Case study: a nanobody against a PrcB C-terminal domain-containing protein

The target is a PrcB C-terminal domain-containing protein from Anoxybacillus, and the sequence shown may be only one domain of it.

Target sequence: MKKWIVMLMSFLLSACGVSKAEKQYAYKEGDQIPYEVVTEEQLPKHMRALYEKQHKQFQTYTVQQDGVTYVVIHLGERKTGGYGVEVIDVRYEKGKAIVSYKERKPAPDAMVTQALTYPKVAIKIKTSVPIEIKKK

The binder is a nanobody, a single antibody domain that recognizes its target mainly through three loops, CDR1, CDR2 and CDR3. Residues of both chains are numbered sequentially along the sequences shown, not by an antibody scheme.

Starting nanobody sequence: QVQLQESGGGLVQAGGSLRLSCAASGSTSGIILMGWYRQAPGKEREFVAAILNDGEIEYADSVKGRFTISRDNAKNTVYLQMNSLKPEDTAVYYCAVIRNGYSGGQYWGQGTQVTVSS

The predicted pose of the binder on its target:
């Protein structure tokens, strides 16, 4: 059995004036951080307004609320269907959660719709550590 | 790398009004949303109002019709006009900014206390 994910929770707590979520997790460099892909309806209301928009250019943003971080990635406009975006990994590095994503492109000879598309993805991560987003 | 400076909080009687301001400085290019959250004692921080960079506005149901958000684009400043204040509006009000970018997108102010007495 492969052990791919180790989450260490250790509490050296002084709770006054500090975010509780930051003190609940003691990640080691390279640890995977669990995440969930979420639908529009699972996003905070103000994020839905941003998420619904058809952005012509690449955009990415995060919202931290109640120990949960939501991450949204918009690829921007694509000329056809067949494009997609997928979060492939979240890892702890240098005090941050590194969210890695990948663009899927249609095969060169694929039959695709000839309409503009705006591929996007949202995830949630139950952590308060700062986020950095990387393309793979 | 966005700094937020809030002002305008205070003590007011029920039915009164206050106007909050928040000026953003630093790396302000790429701001896509400016808004307000609040946190009452013993409660979680909750969304109040936001204005997007294209002028679209969102309100929490509990403040709709009483609060008005606005923005001075030239100054990167967001305002919250709070009318018909109720004791349940008592909270620390936080300015929030969402910035487009690969490195962490949301920034908070230090908060300003609003206290509404009955």
């Amino acid at each position: 059995m492969k052990k791919w994910i180790v989450m260490l929770m250790s509490f050296l707590l002084s709770a006054c004036g500090v975010s509780k979520a930051e003190k609940q997790y003691a990640y080691k460099e390279g640890d995977q951080i669990p995440y969930e892909v979420v639908t529009e309806e699972q996003l905070p209301k103000h994020m839905r307004a941003l998420y619904e928009k058809q952005h012509k250019q690449f955009q990415t943003y995060t919202v931290q609320q109640d120990g949960v971080t939501y991450v949204v990635i918009h690829l921007g406009e694509r000329k056809t269907g067949g494009y997609g975006v997928e979060v492939i990994d979240v890892r702890y590095e240098k005090g941050k959660a590194i969210v890695s994503y990948k663009e899927r492109k249609p095969a060169p000879d694929a039959m695709v719709t000839q309409a503009l598309t705006y591929p996007k993805v949202a995830i949630k991560i139950k952590t308060s550590v700062p986020i950095e987003i990387k393309k793979k | 790398q966005v700094q937020l400076q809030e002002s305008g909080g205070g003590l007011v009687q029920a039915g009164g009004s206050l106007r909050l301001s928040c000026a953003a400085s630093g790396s302000t290019s790429g701001i896509i949303l400016m808004g307000w959250y609040r946190q009452a004692p013993g409660k979680e921080r909750e969304f109040v109002a936001a204005i997007l960079n294209d002028g679209e506005i969102e309100y929490a149901d509990s403040v709709k019709g009483r609060f008005t958000i606005s923005r001075d684009n030239a100054k990167n400043t967001v305002y919250l006009q709070m009318n018909s204040l109720k004791p349940e509006d008592t909270a620390v009000y936080y300015c929030a900014v969402i910035r487009n970018g690969y490195s962490g997108g949301q920034y908070w102010g230090q908060g300003t206390q609003v206290t509404v007495s009955s």

The site on the target combined three surfaces. A helix contributed K45, H46, M47, A49 and L50, with K53 in the loop beyond it. One strand ran from Q59 to Q65, preceded by F58, and a second contributed I131, E132 and I133. The site therefore offered positive charge at the lysines, nonpolar surface at L50, Y61, V63, F58 and I133, and strand backbone open to hydrogen bonding. In the starting model, CDR1 and CDR2 of the binder lay mostly over the helix, while CDR3 ran along the strands.

Every structure and every outcome below was computed, the verdicts on binding being derived from scores of predicted interfaces, and nothing was measured. Each trial was compared with the parent sequence, meaning the best design up to that point.

1. The first trial made the mutation Y59V at the end of CDR2. In the parent sequence, the backbone of the binder's Y59 hydrogen-bonded to the target's K45, and no contact was listed for its aromatic ring. Binding by the Y59V variant was predicted to resemble that of the parent sequence, which was kept. V59 had no steady contact with the target, and the binder's L33 no longer packed against H46. That the ring had little to lose may explain the small effect.

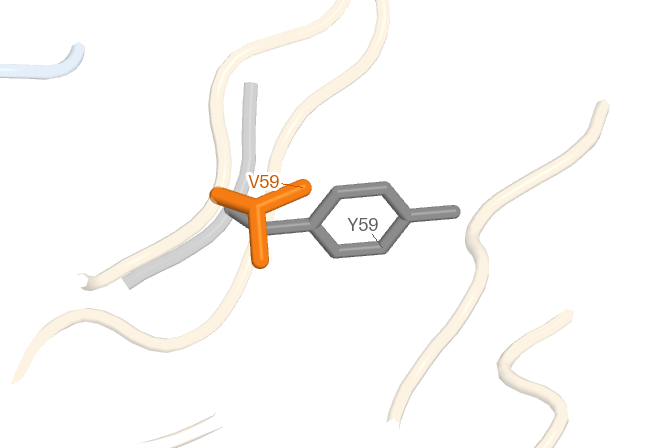
Close-up of Y59V, with the old side chain in gray and the new one in orange; no residue of the target, which would be blue, is close enough to be drawn. Throughout, dashed lines are the polar contacts of just the one model drawn; the text counts only contacts that most of the models share.

2. The next trial made G105R, late in CDR3, where the backbone of the binder's G105 hydrogen-bonded to the target's T62. The G105R mutant looked, in the predictions, like a clear step backward, and the parent sequence stood. The model did not place R105 reliably, so its contacts cannot be read. A long, charged side chain may simply have been too bulky for a position that had held glycine.

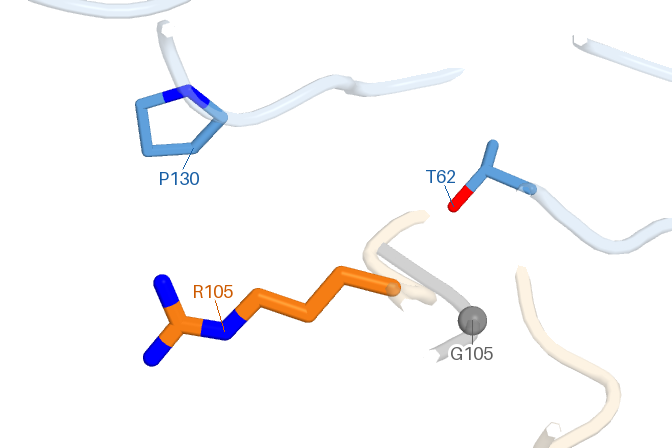
Close-up of G105R, with the target's T62 and P130.

3. This trial joined I57T+G105S. The binder's I57, in CDR2, had no steady contact with the target; G105 still made its backbone hydrogen bond to T62. Against the target, the I57T+G105S form was predicted to perform better than the parent sequence, and both mutations were carried forward. T57 also made no steady contact, whereas S105 packed against Y61 and T62. A small, polar serine may suit this spot, but the trial did not separate the two changes.

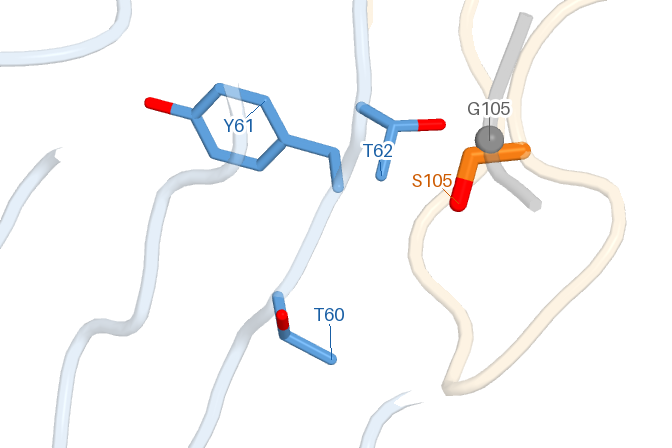
Close-up of G105S, with the target's T60, Y61 and T62.

4. Here Y102L was made in the middle of CDR3. The binder's Y102 packed on the target's F58 and I133 and shared a backbone-to-backbone hydrogen bond with I133. Binding-wise, the Y102L variant was computed to be improved, and L102 entered the parent sequence. Leucine kept all of these contacts, and the backbone of the neighboring G101 gained a hydrogen bond to T60. A wholly nonpolar side chain of leucine's size probably suits the nonpolar surface of F58 and I133.

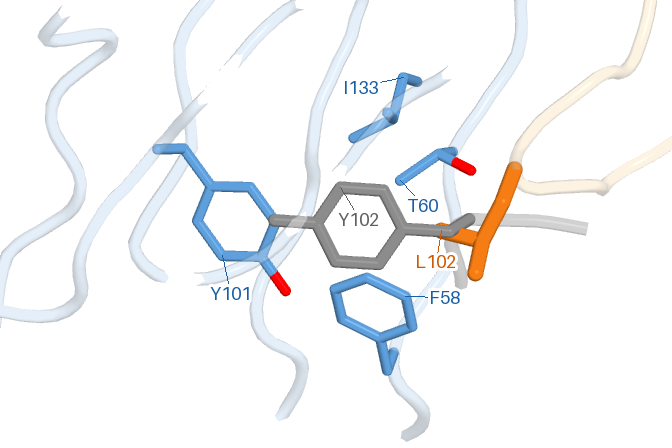
Close-up of Y102L, with the target's F58, T60, Y101 and I133.

5. Two nonpolar residues were exchanged for close relatives, L52V+L102I. The binder's L52, in CDR2, packed on A49, L50 and K53, while L102 covered F58 and I133. Binding by the L52V+L102I variant was predicted to trail that of the parent sequence, and neither mutation was kept. V52 held the same three neighbors. I102 kept its backbone bond with I133 but lost the side-chain packing, perhaps because isoleucine's branched shape fitted less well there. Which mutation cost more remains open.

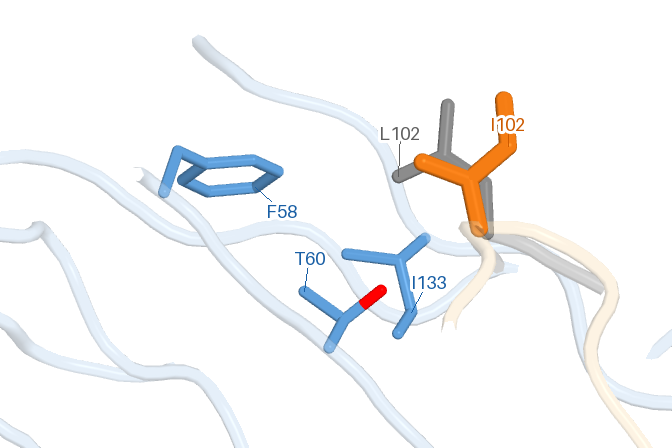
Close-up of L102I, with the target's F58, T60 and I133.

6. The pair D54R+E58Q altered CDR2. The binder's D54 formed a salt bridge with the target's K53, and E58 only grazed K45. By prediction, the D54R+E58Q mutant looked like a large step backward and was dropped. R54 now set a positive charge near the positive K53, while the side chain of Q58 gained a hydrogen bond to the backbone of K45. Repulsion between like charges is a likely contributor, though the mutations were not tested apart.

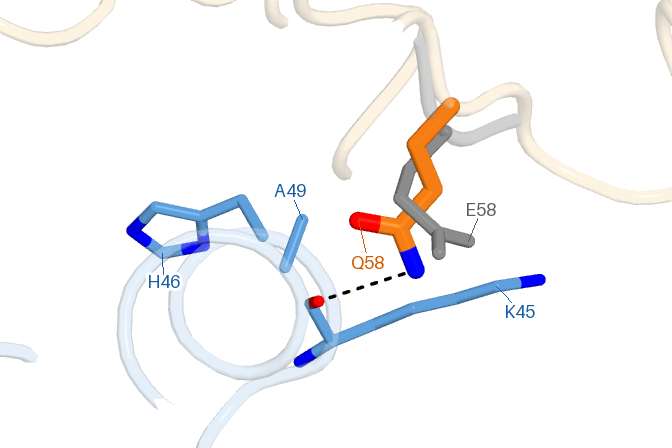
Close-up of E58Q, with the target's K45, H46 and A49.

7. In CDR3, L102G+S103T replaced the leucine over F58 and I133 and a serine that made only slight contact with I131 and E132. Against the target, the L102G+S103T form was predicted to perform far worse than the parent sequence, which was retained. The binder shifted on the target. T103 gained hydrogen bonds to the I131 backbone through both its own backbone and its side chain, and the backbone of G102 bonded to T62. However, the packing of L102 vanished, as did the salt bridge from the binder's E56 to K53. Glycine has no side chain to cover the nonpolar patch, a plausible part of the loss.

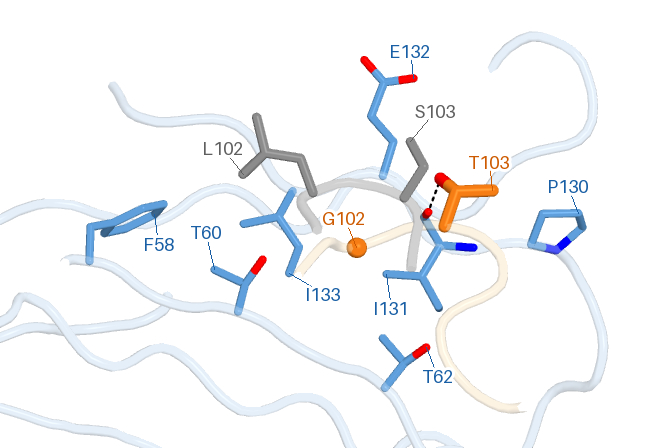
Close-up of L102G+S103T, with the target's F58, T60, T62, P130, I131, E132 and I133.

8. S29F was a single mutation in CDR1, at a binder residue without steady contact with the target. Binding-wise, the S29F variant was predicted to be severely impaired, and S29 was retained. F29 made no steady contact either, so the contacts do not explain the result.

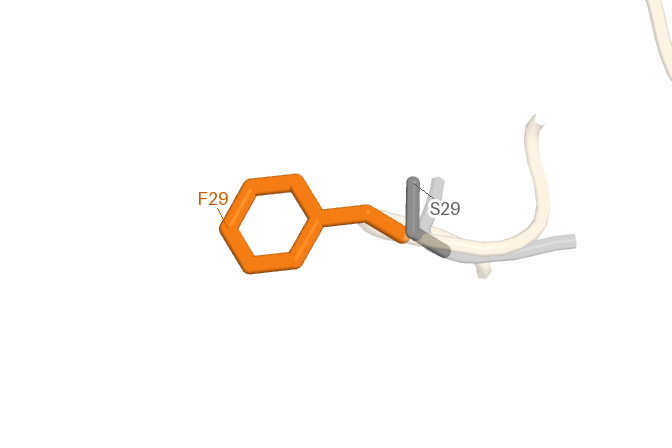
Close-up of S29F; no target residue is close enough to be drawn.

9. Y59G+L102D combined the end of CDR2 with the center of CDR3. The backbone of the binder's Y59 bonded to K45, and L102 packed on F58 and I133. Binding by the Y59G+L102D variant was predicted to trail that of the parent sequence by a wide margin, and the parent sequence stayed. Neither new residue was placed reliably. A negative charge beside nonpolar F58 and I133 would be expected to be unfavorable, but the effect of Y59G was not isolated.

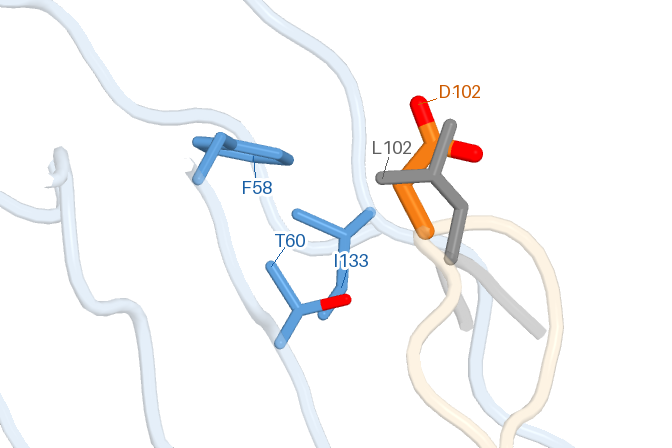
Close-up of L102D, with the target's F58, T60 and I133.

10. N100L+S103G changed two polar residues of CDR3. The binder's N100 packed on Q59 and used its side chain to hydrogen-bond to the backbone of T60; S103 made only slight contact with I131 and E132. The N100L+S103G mutant looked, by computation, like a large step backward, and was not kept. Neither residue had a dependable placement. Leucine cannot make the side-chain hydrogen bond that asparagine made, which may account for some of the loss.

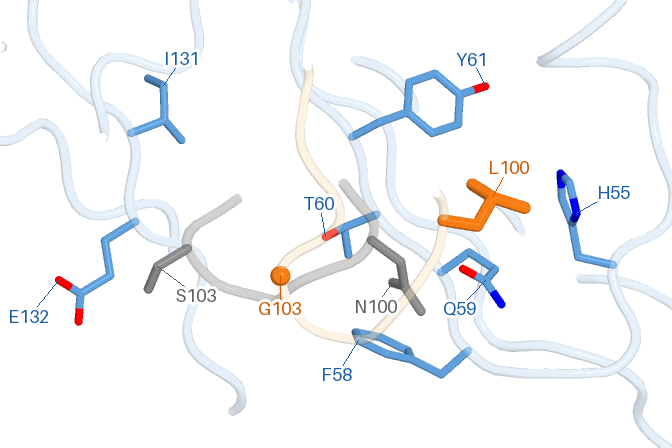
Close-up of N100L+S103G, with the target's H55, F58, Q59, T60, Y61, I131 and E132.

11. L52F enlarged the CDR2 residue that packed on A49, L50 and K53. Against the target, the L52F form was predicted to perform far worse than the parent sequence, so L52 remained. F52 touched the same three residues, and the contacts therefore leave the loss unexplained; the greater bulk of phenylalanine is one possibility.

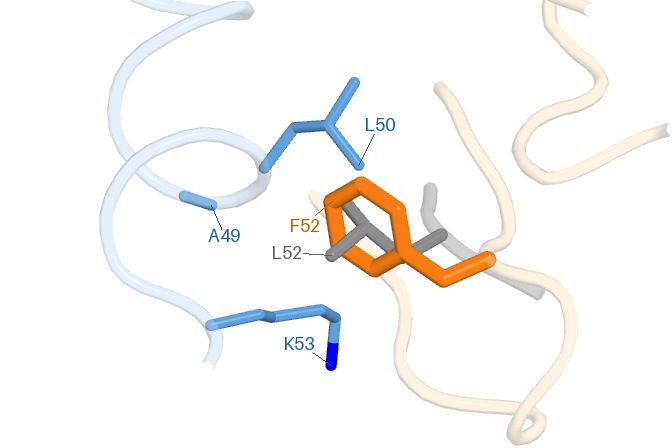
Close-up of L52F, with the target's A49, L50 and K53.

12. L33V+L102F paired CDR1 with CDR3. The binder's L33 lay lightly against H46 and L50, and L102 packed on F58 and I133. Binding-wise, the L33V+L102F variant was predicted to be severely impaired, and both leucines stayed. The model gave no trustworthy position for either new side chain. Phenylalanine is nonpolar but larger than leucine, so size may have mattered at 102, although L33V could also have contributed.

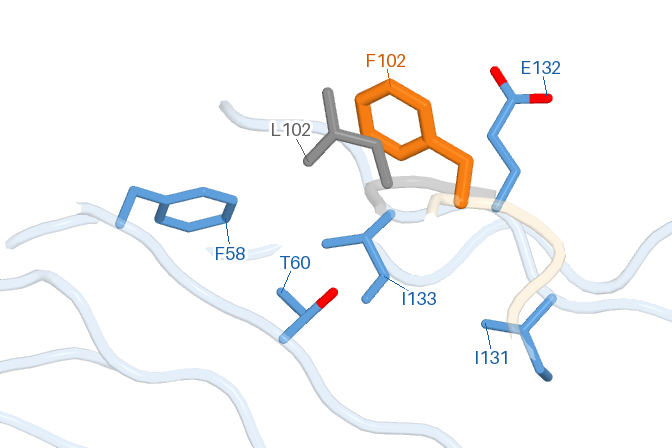
Close-up of L102F, with the target's F58, T60, I131, E132 and I133.

13. D54T+I98L changed CDR2 and the start of CDR3. The binder's D54 held its salt bridge with K53, and I98 packed on Y61 and V63. Binding by the D54T+I98L variant was predicted to fall far short of that of the parent sequence, which was kept. T54 had no steady contact, L98 kept only V63, and a salt bridge between the binder's D61 and K45 was lost. Uncharged threonine could not replace the charge pairing with K53, a probable part of the cost.

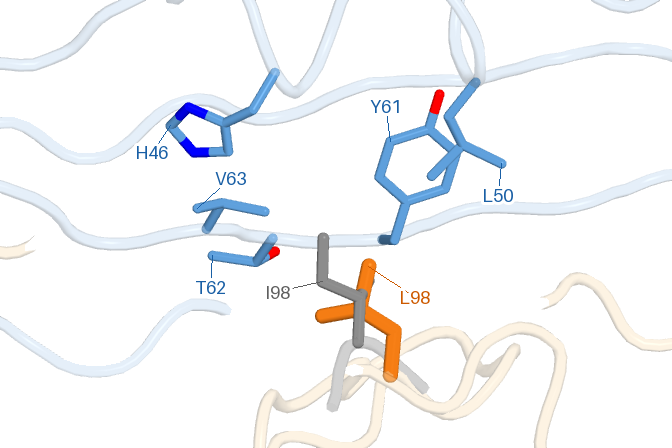
Close-up of I98L, with the target's H46, L50, Y61, T62 and V63.

14. I32L+Q106N joined CDR1 to the end of CDR3. The binder's I32 packed on L50, Q59 and Y61, and Q106 packed on V63. The I32L+Q106N mutant looked, in the predictions, like a large improvement, and both mutations were carried forward. L32 kept its three neighbors. N106 packed instead on Q64, to which its backbone also hydrogen-bonded. Elsewhere, the binder's L33 and I98 gained packing on H46 and F47 gained packing on K45, while the D61 salt bridge with K45 disappeared. The broader packing around the helix may have helped, but credit cannot be divided between the two mutations.

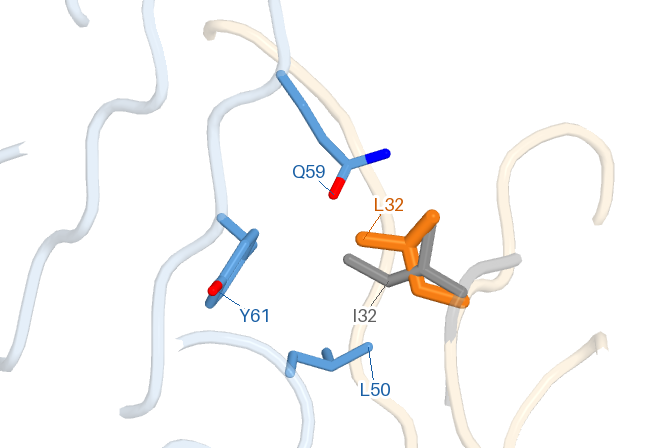
Close-up of I32L, with the target's L50, Q59 and Y61.

15. L102A tested the central CDR3 position alone, where leucine packed on F58 and I133 and paired with the backbone of I133. Against the target, the L102A form was predicted to perform far worse than the parent sequence, and L102 was kept. A102 still packed on I133, and its backbone bonded to T60 and T62, but contact with F58 and the backbone pairing with I133 were gone. Alanine is probably too small to cover this nonpolar patch.

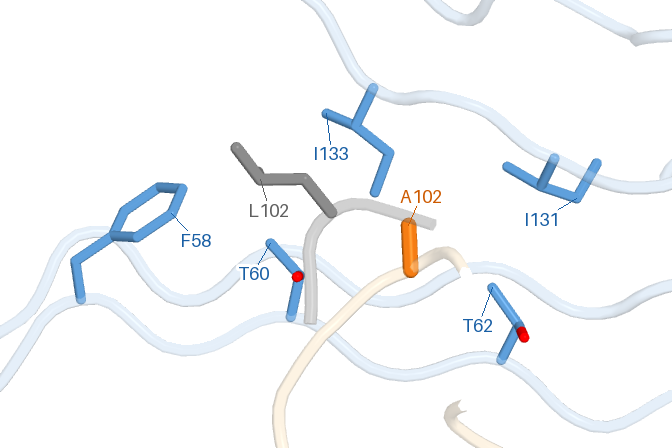
Close-up of L102A, with the target's F58, T60, T62, I131 and I133.

16. G101S altered the adjoining CDR3 residue, whose backbone made two kinds of hydrogen bond to the target's T60, one of them backbone to backbone. Binding-wise, the G101S variant was predicted to be essentially unchanged, and the parent sequence was left as it was. S101 preserved both bonds, which fits the outcome, since neither depended on a side chain from the binder.

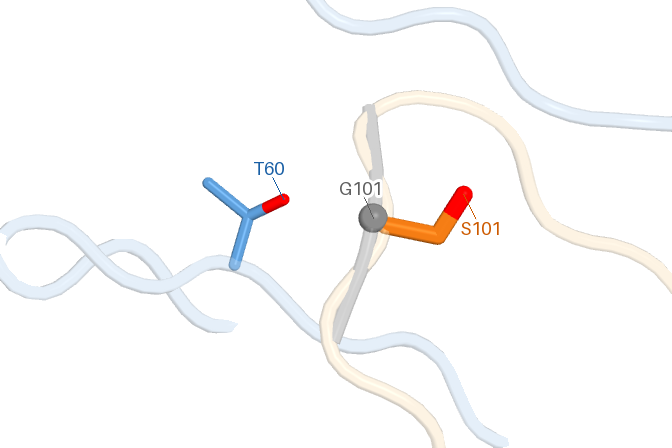
Close-up of G101S, with the target's T60.

17. L32K+G104K introduced two positive charges. The binder's L32 packed on L50, Q59 and Y61, and G104 shared a backbone-to-backbone hydrogen bond with I131. Binding by the L32K+G104K variant was predicted to trail that of the parent sequence by a wide margin, and both mutations were dropped. K32 kept only Y61, K104 merely skimmed I131, and N106 lost its contacts with Q64. Charged lysine is likely a poorer partner than leucine for nonpolar L50, though the share of each mutation is unknown.

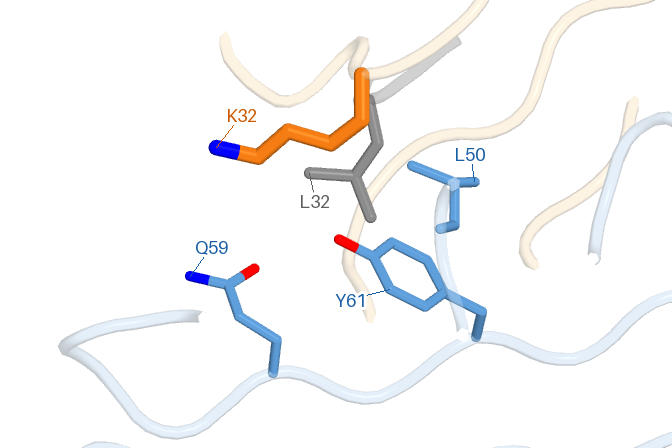
Close-up of L32K, with the target's L50, Q59 and Y61.

18. N100T+G101N changed neighboring CDR3 residues. The side chain of the binder's N100 bonded to the T60 backbone and packed on Q59; G101 contacted T60 through its backbone. The N100T+G101N mutant looked, by prediction, like a large step backward, and the parent sequence was retained. T100 kept its hydrogen bond but lost Q59, and N101 kept its backbone pairing with T60. Meanwhile L102 lost every contact with F58 and I133. That lost nonpolar packing probably mattered, whichever mutation caused it.

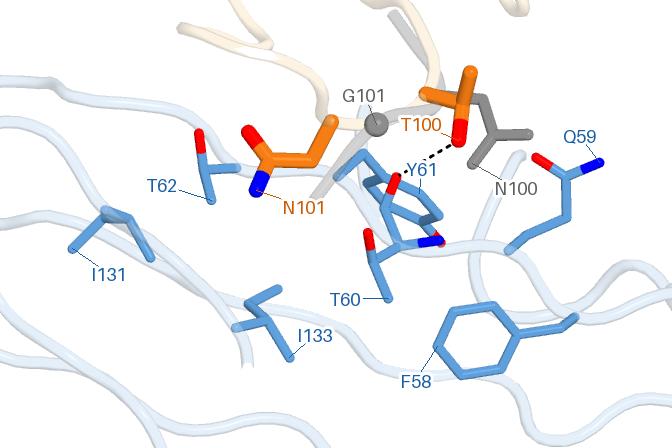
Close-up of N100T+G101N, with the target's F58, Q59, T60, Y61, T62, I131 and I133.

The best design overall was the one reached in trial 14, which carried I32L, I57T, Y102L, G105S and Q106N and was predicted to bind far better than the starting nanobody.

Final nanobody sequence: QVQLQESGGGLVQAGGSLRLSCAASGSTSGILLMGWYRQAPGKEREFVAAILNDGETEYADSVKGRFTISRDNAKNTVYLQMNSLKPEDTAVYYCAVIRNGLSGSNYWGQGTQVTVSS

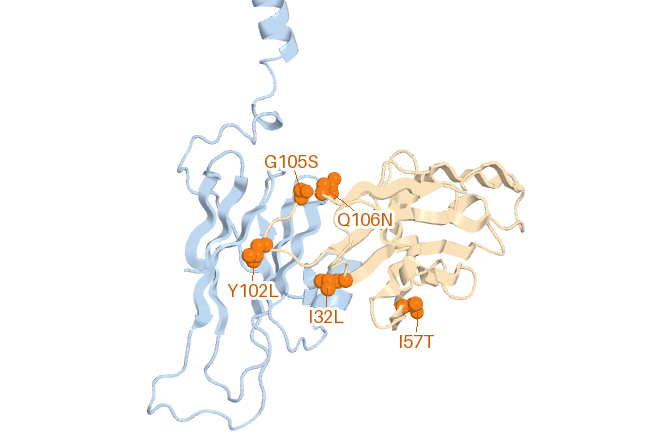
The whole final complex, with the target in pale blue, the binder in pale orange and the side chains that differ from the start as orange spheres.

Taken together, the predictions favored a binder that met this target with nonpolar side chains over its nonpolar patches, negative charge near K53, and a CDR3 backbone paired with its strands. Position 102 gave the clearest lesson: leucine was preferred to tyrosine and to alanine in single mutations, while isoleucine, glycine, aspartate and phenylalanine all appeared in weaker pairs. At 52, leucine was favored and phenylalanine was costly despite unchanged contacts. Leucine at 32 and asparagine at 106 did well together, though their separate worth is unknown.

Aspartate at 54 was the favored partner for K53, since both pairs that removed it fared much worse, and E56 offered K53 a second negative charge. Asparagine at 100, which reached Q59 and the T60 backbone, also seemed worth keeping, with the same reservation about paired mutations. Position 101 tolerated serine, and 105 accepted serine alongside I57T but not arginine. At 59, valine was tolerated in the original background.

The predictions advised against charge or excess bulk over F58 and I133, positive charge beside K53, and a large aromatic residue at 29, even though that position did not touch the target.